The target is an archaeal Fido domain-containing protein.

Target sequence: MRAIGKKEARRMFGRLKERFGRKKQPTASYNRIEEYNRCRSNIMRVHHLVIVASGEEREVGLEDAVISSAAIDGLCDRIMDCPDWFSKTAVAIDYIANFHPFVEGNKRTALQIAIRLLRNGGYELDDDDETYLFIRNVASGMYDREEVEDWLRCNTHISSL

Starting nanobody, numbered sequentially along the chain: QLQLVETGGGLVKPGGSLRLSCVVSGFSVSLFSMAWVRQAPGKELEWVSSISGITGNTYYEDSVKGRFTISTDNAKNTLYLQMSSLKPEDTAVYYCARAWKILPGGSINHWGQGTQVTVSS

Co-folded model of the target and the binder:
């Protein structure tokens, strides 16, 4: 039994507000805007595929169902601000598994997002029971973000291509 | 600071038993894959056994299957290797390690000083 504590929830929302308030860009570059839109589209596409592929009756019609568009924007902003593919992936898993930006399919979406983010960096994360259980444990509040990142560094391998 | 400290080695007669312990600090054994590796005199390091902290799944090198059992005690953050039916060819320094998955064949990023196991008449 686990619930996100009041402190932890405030910290997550506080960081989101702080980031938006601290970014001063006199002009946004075309590449930054395109990267942001690509991030949003990829996250929504992955969630769509997760729900459609599930075959669960209770999930019918829930593809693309989000808590709010601001939740997806917040996720993309946090991912884009991370300096490397491991930190991007850790933040995505932590955010999706604990903040639940989707009505359904959050853990499965976190797994598929993680696989794709690491692949962009040339790394492979296995789509197996161990990885899914790891994500379930993150959602149960068992690990902090640094532990999530450390696990990813120890449990991925370099793509052989 | 990451530390892995192996204990429980010693001199034992063929057919005997030993239990090795590895006390870990700086990370949780319940989160990572842990391994026992060994090095016999004049030989390269040999993987012996692994356990996933997440799933609890265990894996063994062929020559030790049925004789050795790897386990963890998460409350004590400790890894064990129960060795039975020991043979002279099991004589080695045994190391506890945290495993990485990398090509080719993975790597060990942290290990202890090891504990000597000697199986002799």
């Amino acid at each position: 039994m686990r619930a996100i504590g009041k402190k932890e929830a405030r910290r997550m929302f506080g960081r989101l507000k702080e980031r938006f308030g601290r970014k001063k860009q006199p002009t946004a570059s075309y590449n930054r805007i395109e990267e942001y839109n690509r991030c949003r589209s990829n996250i929504m596409r992955v969630h769509h595929l997760v729900i459609v592929a599930s075959g669960e009756e209770r999930e019918v019609g829930l593809e693309d169902a989000v808590i709010s568009s601001a939740a997806i924007d917040g996720l993309c902003d946090r991912i884009m601000d991370c300096p490397d593919w491991f930190s991007k992936t850790a933040v995505a898993i932590d955010y999706i598994a604990n903040f639940h930006p989707f009505v359904e399919g959050n853990k499965r979406t976190a797994l598929q997002i993680a696989i794709r983010l690491l692949r962009n960096g040339g790394y492979e994360l296995d789509d197996d029971d161990e990885t899914y259980l790891f994500i379930r444990n993150v959602a149960s509040g068992m690990y902090d973000r640094e532990e999530v990142e450390d696990w990813l560094r120890c449990n991925t391998h370099i793509s052989s291509l | 600071q990451l530390q892995l400290v192996e204990t429980g080695g010693g001199l034992v007669k063929p057919g005997g038993s030993l239990r090795l312990s590895c006390v870990v600090s700086g990370f949780s054994v319940s989160l990572f894959s842990m391994a026992w590796v060994r090095q016999a005199p004049g030989k390269e390091l040999e993987w012996v056994s692994s356990i996933s902290g997440i799933t609890g799944n265990t894996y063994y090198e062929d020559s030790v299957k049925g004789r050795f059992t790897i386990s963890t005690d998460n409350a004590k953050n400790t890894l064990y290797l129960q060795m039975s039916s020991l043979k002279p060819e099991d004589t080695a320094v045994y190391y506890c390690a945290r495993a990485w998955k990398i090509l080719p064949g993975g790597s060990i990023n942290h290990w202890g000083q090891g504990t000597q196991v000697t199986v002799s008449s």

Each effect described here rests on how a structure prediction model rates the interface, so structures and outcomes alike are computed, not measured.

What does p.Trp100Ser/p.Ile102Pro in CDR3 do to the starting nanobody? It is predicted to impair binding, so the start remains the template, the best design so far. Binder Trp100 rests against target Cys154, and Ile102 grazes target Thr156 and His157, whereas the mutant cannot be placed reliably. Losing the indole surface or constraining the loop with proline could be responsible, but the two changes are not separated.

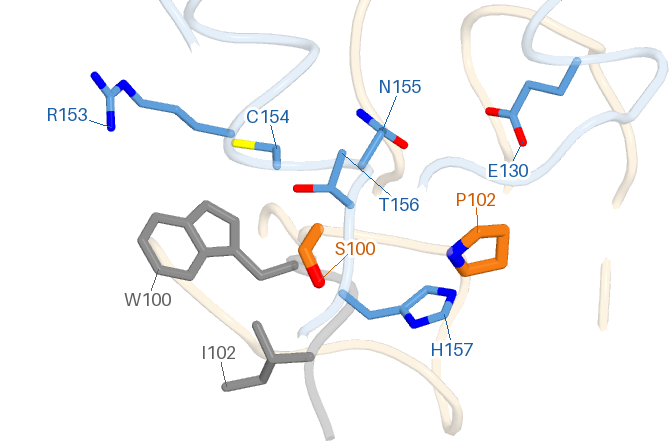
p.Trp100Ser/p.Ile102Pro is overlaid on the template pose, with old side chains in gray, new ones in orange, and target residues including Cys154, Thr156 and His157 in blue. Each close-up shows one of several predicted models, with close polar atoms joined by dashes; some don't hold up in repeat predictions, and the text doesn't count them.

How does p.Ser33Asp in CDR1 fare? The modelled interface deteriorates, and the change is dropped. Binder Ser33 lies at the edge of contact with target Glu130, and the aspartate mutant has no dependable pose. A plausible reason is repulsion between two neighbouring carboxylates.

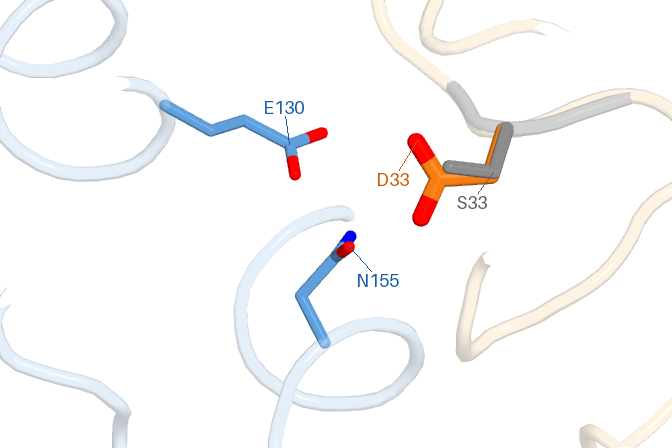
p.Ser33Asp is overlaid on the template pose beside target Glu130 and Asn155.

What follows from p.Ser52Asn in CDR2? It is predicted to be deleterious, so serine stays. The hydroxyl of binder Ser52 hydrogen-bonds to target Glu130, while the mutant's placement is uncertain. Asparagine can also donate a hydrogen bond, but its larger amide may not fit the spacing that suits a hydroxyl.

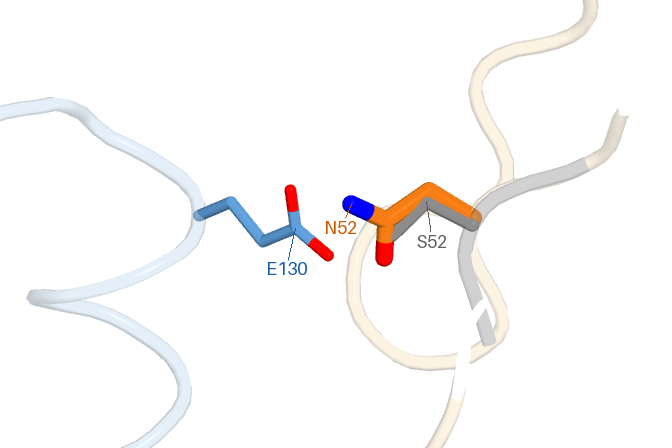
p.Ser52Asn is shown on the template pose with target Glu130.

What is the effect of p.Ser28Lys in CDR1? It is predicted to boost binding, and this mutant becomes the template. Binder Ser28 has no consistent partner. In a shifted pose, Lys28 lies against target Glu147, forms a salt bridge with it and hydrogen-bonds to the backbone of target Met142. Lysine probably supplies both the reach and the positive charge needed to engage this acidic spot.

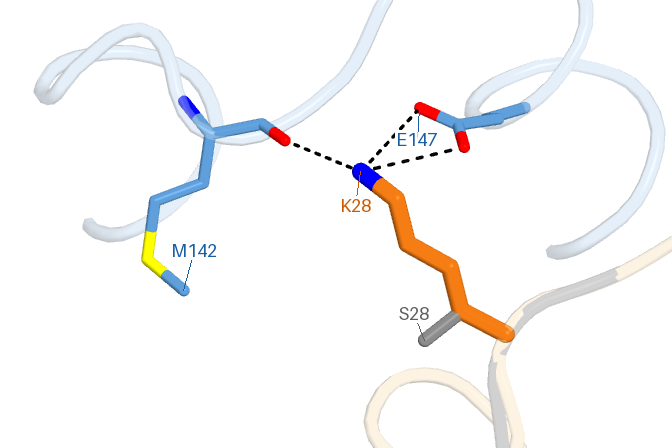
p.Ser28Lys appears with target Met142 and Glu147, the previous binder overlaid on the new pose.

What happens with p.Gly106Arg in CDR3? The change is predicted to be neutral, and the template keeps glycine. Neither residue makes a lasting contact with the target. An added positive charge seems to offer little when it has no partner.

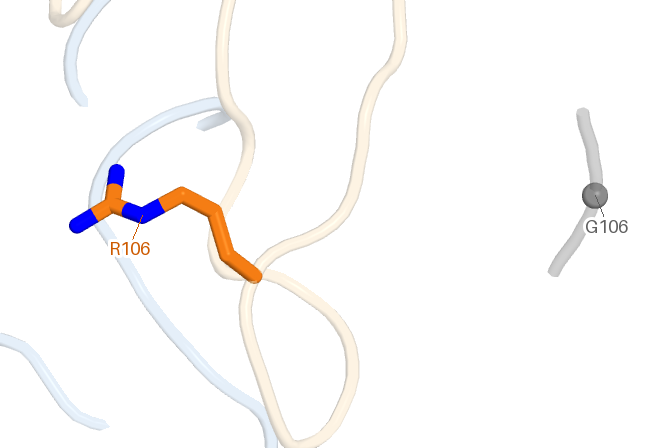
p.Gly106Arg is shown with the template overlaid on the mutant pose and no target residue near enough to draw.

How does the interface respond to p.Ile102Gln/p.Ile108Phe in CDR3? The modelled interface improves, and both changes enter the template. Binder Ile102 only brushes target Thr156, His157 and Ile158. With the pose adjusted, Gln102 sits against target Tyr123 and Ile158, hydrogen-bonds to the backbone of target Arg153, and pairs its own backbone with those of target Thr156 and Ile158. Binder Lys101 also gains a hydrogen bond to target Asn155.

Binder position 108 has no regular contact before or after. Glutamine, whose amide offers hydrogen bonds that an isoleucine side chain cannot, is therefore the likelier contributor, although it is not tested alone.

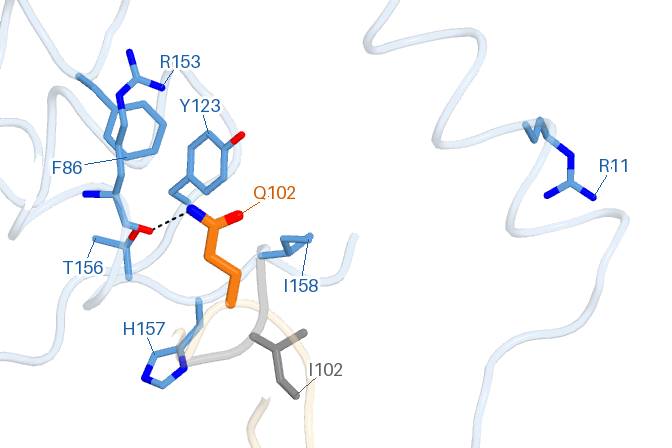
p.Ile102Gln is shown among target residues including Tyr123, Arg153, Thr156 and Ile158.

What does p.Lys28Val do in CDR1? It is predicted to diminish binding sharply, so lysine is retained. Binder Val28 scarcely reaches target Glu147, and both the salt bridge and the hydrogen bond to the target Met142 backbone disappear. This single change supports the inference that the position needs a long, positively charged side chain.

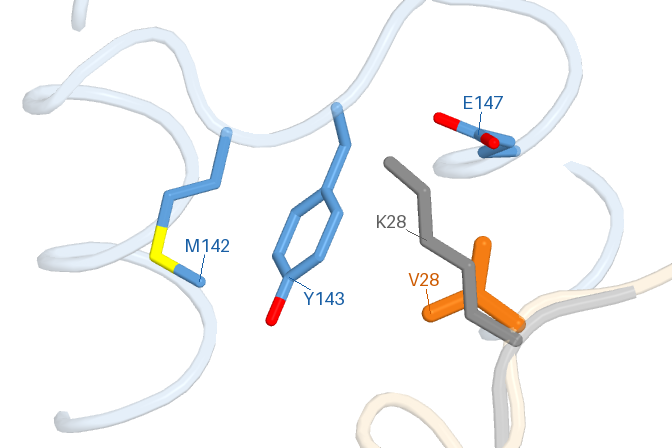
p.Lys28Val is shown beside target Met142, Tyr143 and Glu147.

What comes of p.Ser30Ala/p.Arg98Lys, spanning CDR1 and CDR3? The modelled interface deteriorates markedly, and the template stands. Binder Ala30 lacks serine's faint contact with target Tyr143. Binder Lys98 keeps the salt bridge to target Asp150, yet the pose moves and binder Lys101 loses its hydrogen bond to target Asn155. Arginine's broad guanidinium group may fix a geometry that lysine cannot, though the loss of the serine may also matter.

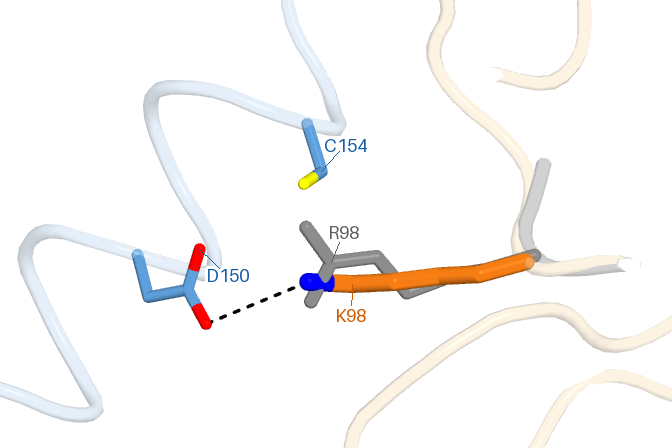
p.Arg98Lys appears with target Asp150 and Cys154, the template overlaid on the mutant pose.

How does the CDR1 mutant p.Lys28Asn/p.Leu31Thr compare with the template? It is predicted to be strongly deleterious and is set aside. In the template, binder Lys28 engages target Met142 and Glu147, while Leu31 nestles among target Phe134, Tyr143, Glu147 and Trp151, its backbone hydrogen-bonding to that tryptophan. No trustworthy pose emerges for the mutant. Asparagine lacks the charge, and threonine offers less nonpolar surface to a largely aromatic patch, so two anchors may be weakened together.

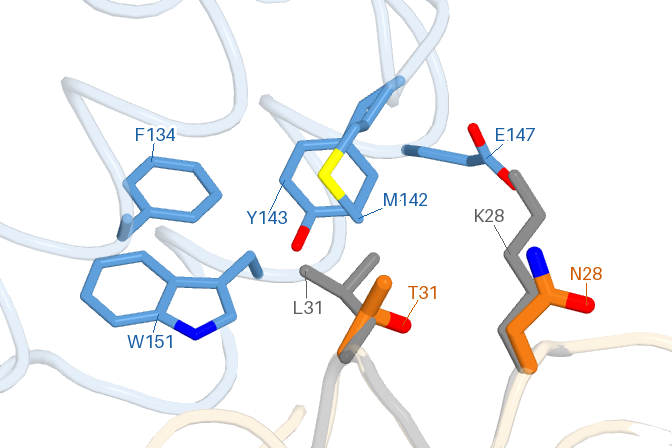
p.Lys28Asn/p.Leu31Thr is overlaid on the template pose with target Phe134, Met142, Tyr143, Glu147 and Trp151.

What is the result of p.Arg98Lys/p.Asn109Asp in CDR3? The pair is predicted to impair binding severely and is not kept. Binder Lys98 again pairs with target Asp150, while Asp109 loses asparagine's slight contact with target Cys154. As the pose shifts, binder Lys101 gives up a salt bridge to target Glu130 and its hydrogen bond to target Asn155, and binder Gln102 leaves target Tyr123. Both Lys98 mutants thus fare poorly despite preserving the charge, which suggests a need for arginine, although each carries a second change.

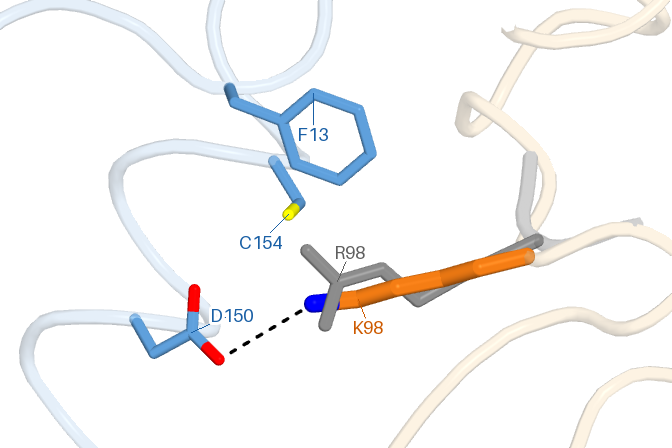
p.Arg98Lys appears with target Phe13, Asp150 and Cys154, the template overlaid on the mutant pose.

Where does p.Ala99Ile/p.Phe108Tyr in CDR3 lead? It is predicted to be beneficial, and the mutant takes over as template. Binder Ile99, like alanine, only skims target Cys154. Binder Tyr108 just reaches target Met1, where phenylalanine has no steady contact, and binder Leu103 now settles against target Ile4. The changed residues' own contacts explain little. They may instead shape the loop so that Leu103 meets a nonpolar partner, but neither can be credited alone.

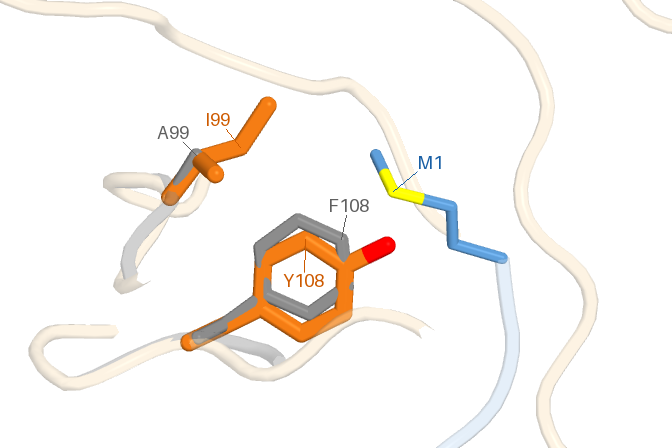
p.Ala99Ile/p.Phe108Tyr is shown with target Met1, the previous binder overlaid on the new pose.

What happens when CDR1 and CDR3 carry p.Lys28Asn/p.Leu103Tyr? These changes are predicted to diminish binding, leaving the template as it is. Binder Asn28 keeps only a glancing contact with target Glu147, without lysine's salt bridge or hydrogen bond. Binder Tyr103 lies against target Ile158 instead of Ile4, the pose moves, and binder Gln102 loses target Tyr123. Given the result with valine, losing Lys28 could suffice, so the tyrosine's own effect remains unclear.

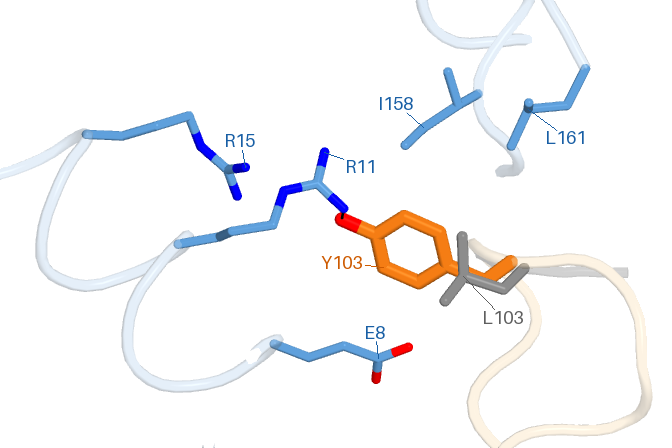
p.Leu103Tyr is shown with target residues including Arg11, Arg15 and Ile158, the template overlaid on the mutant pose.

How does p.Ile99Met/p.Gln102Asn in CDR3 turn out? The modelled interface deteriorates, and neither change is adopted. Binder Met99 remains marginal to target Cys154. Binder Asn102 trades glutamine's packing and hydrogen bonds for light contacts with target Leu16, Arg19, Thr156, His157 and Ile158, and in the altered pose binder Leu103 parts from target Ile4. An amide one methylene shorter may fail to reach the target backbone, though methionine could also disturb the loop.

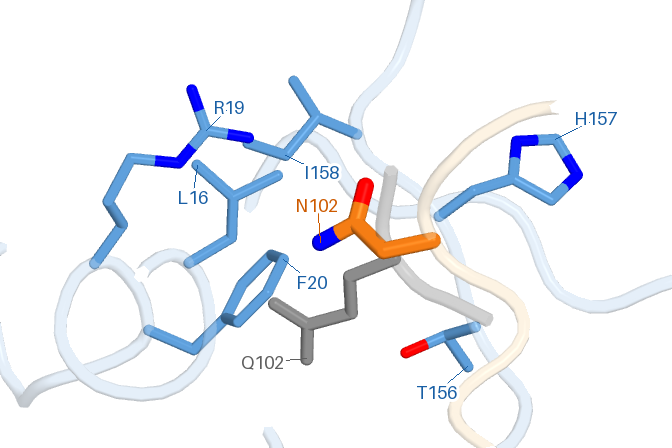
p.Gln102Asn is shown with target residues including Leu16, Arg19, Thr156 and Ile158, the template overlaid on the mutant pose.

What do the adjacent CDR3 changes p.Leu103Arg/p.Pro104Thr bring? They are predicted to be deleterious and are discarded. Binder Leu103 and Pro104 rest on target Ile4 and Met12 respectively, whereas neither replacement holds a contact. These nonpolar target side chains are probably poor partners for charged or polar groups, and removing proline may also loosen the loop.

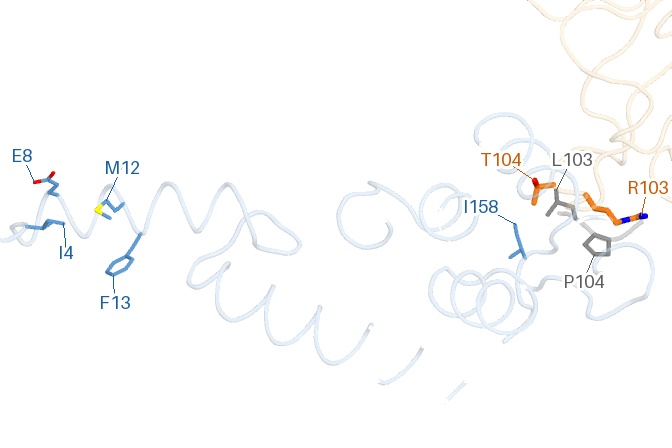
p.Leu103Arg/p.Pro104Thr is shown near target Ile4, Glu8, Met12, Phe13 and Ile158.

What is the consequence of p.Leu31Ile/p.Phe32Arg in CDR1? It is predicted to impair binding greatly, so the template is unchanged. Binder Leu31 occupies the aromatic patch around target Trp151, and Phe32 covers target Asp150, Trp151 and Cys154. The mutant cannot be positioned with confidence. Although arginine might in principle pair with that aspartate, losing the phenyl ring, moving the branch point of residue 31, or both, probably spoils the fit.

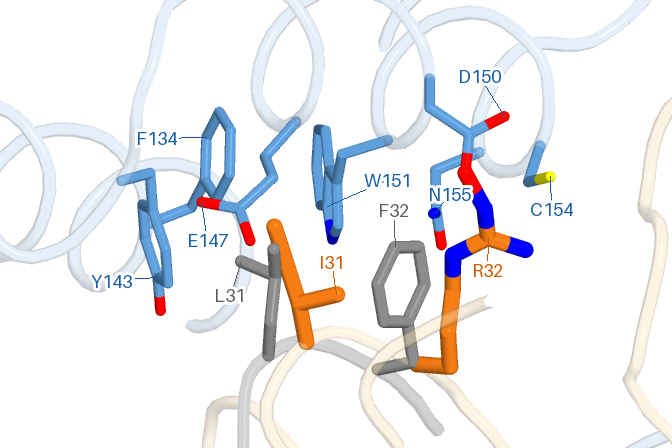
p.Leu31Ile/p.Phe32Arg is shown with target residues including Phe134, Tyr143, Asp150, Trp151 and Cys154.

How does p.Ile99Val/p.Asn109Met in CDR3 perform? It is predicted to diminish binding and is not carried forward. Binder Val99 still grazes target Cys154, while Met109 loses asparagine's light touch on that residue. The pose shifts, separating binder Leu103 from target Ile4. The direct contacts change too little to explain the result, which points to an indirect effect of either change on loop shape.

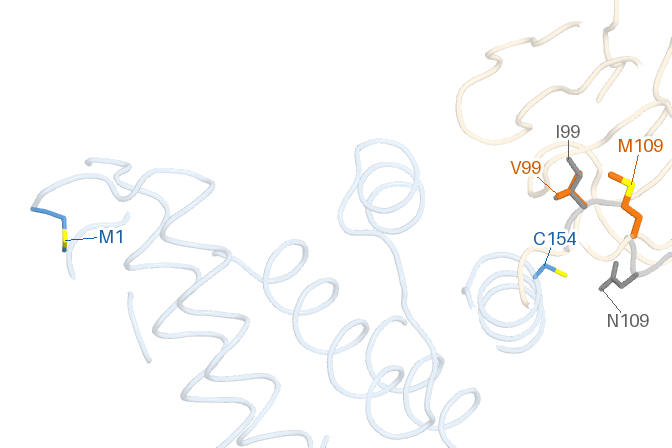
p.Ile99Val/p.Asn109Met is shown with target Met1 and Cys154.

The best design overall is p.Ser28Lys/p.Ala99Ile/p.Ile102Gln/p.Ile108Tyr. Its predicted binding is far better than that of the start, and its interface is modelled with moderate confidence.

Its sequence: QLQLVETGGGLVKPGGSLRLSCVVSGFKVSLFSMAWVRQAPGKELEWVSSISGITGNTYYEDSVKGRFTISTDNAKNTLYLQMSSLKPEDTAVYYCARIWKQLPGGSYNHWGQGTQVTVSS

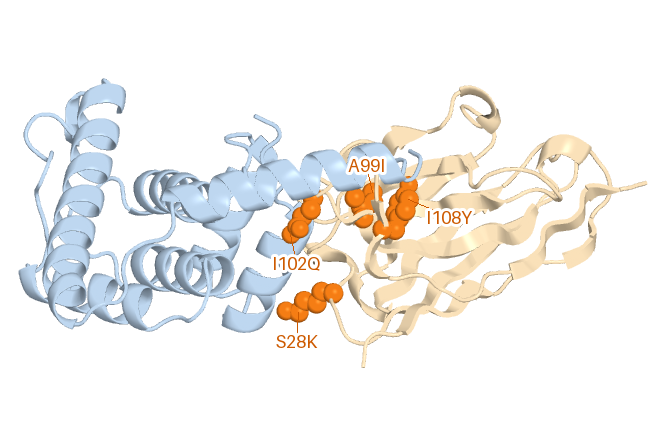
The whole complex shows the target in pale blue and the binder in pale orange, with side chains that differ from the start as orange spheres.

Against this target, the predictions favor nonpolar packing flanked by well-placed positive charges. In the binder's CDR1, that means a long cationic Lys28 for target Glu147, with hydrophobic Leu31 and aromatic Phe32 around target Trp151. In CDR2, small Ser52 hydrogen-bonds to target Glu130, binder Ile54 and Thr55 lie against the same residue, and the isoleucine also covers target Leu133 and Phe134. Binder framework Trp47 meets target Met1.

In the binder's CDR3, the models favor Arg98 and Lys101 opposite target Asp150 and Glu130, bulky Trp100 on target Cys154, and a full-length Gln102 bonding to the target backbone at Arg153, Thr156 and Ile158. Nonpolar binder Leu103 and Pro104 suit target Ile4 and Met12, perhaps supported indirectly by binder Ile99 and Tyr108.

The predictions argue against an acid at binder position 33, a short uncharged residue at 28, and polar replacements at the nonpolar contacts, while charge without a partner adds nothing evident. Even conservative swaps call for care: asparagine at binder position 52 is disfavored alone, as are the paired changes that include isoleucine at 31, lysine at 98 or asparagine at 102. Side-chain length and shape appear to matter here as much as chemical class.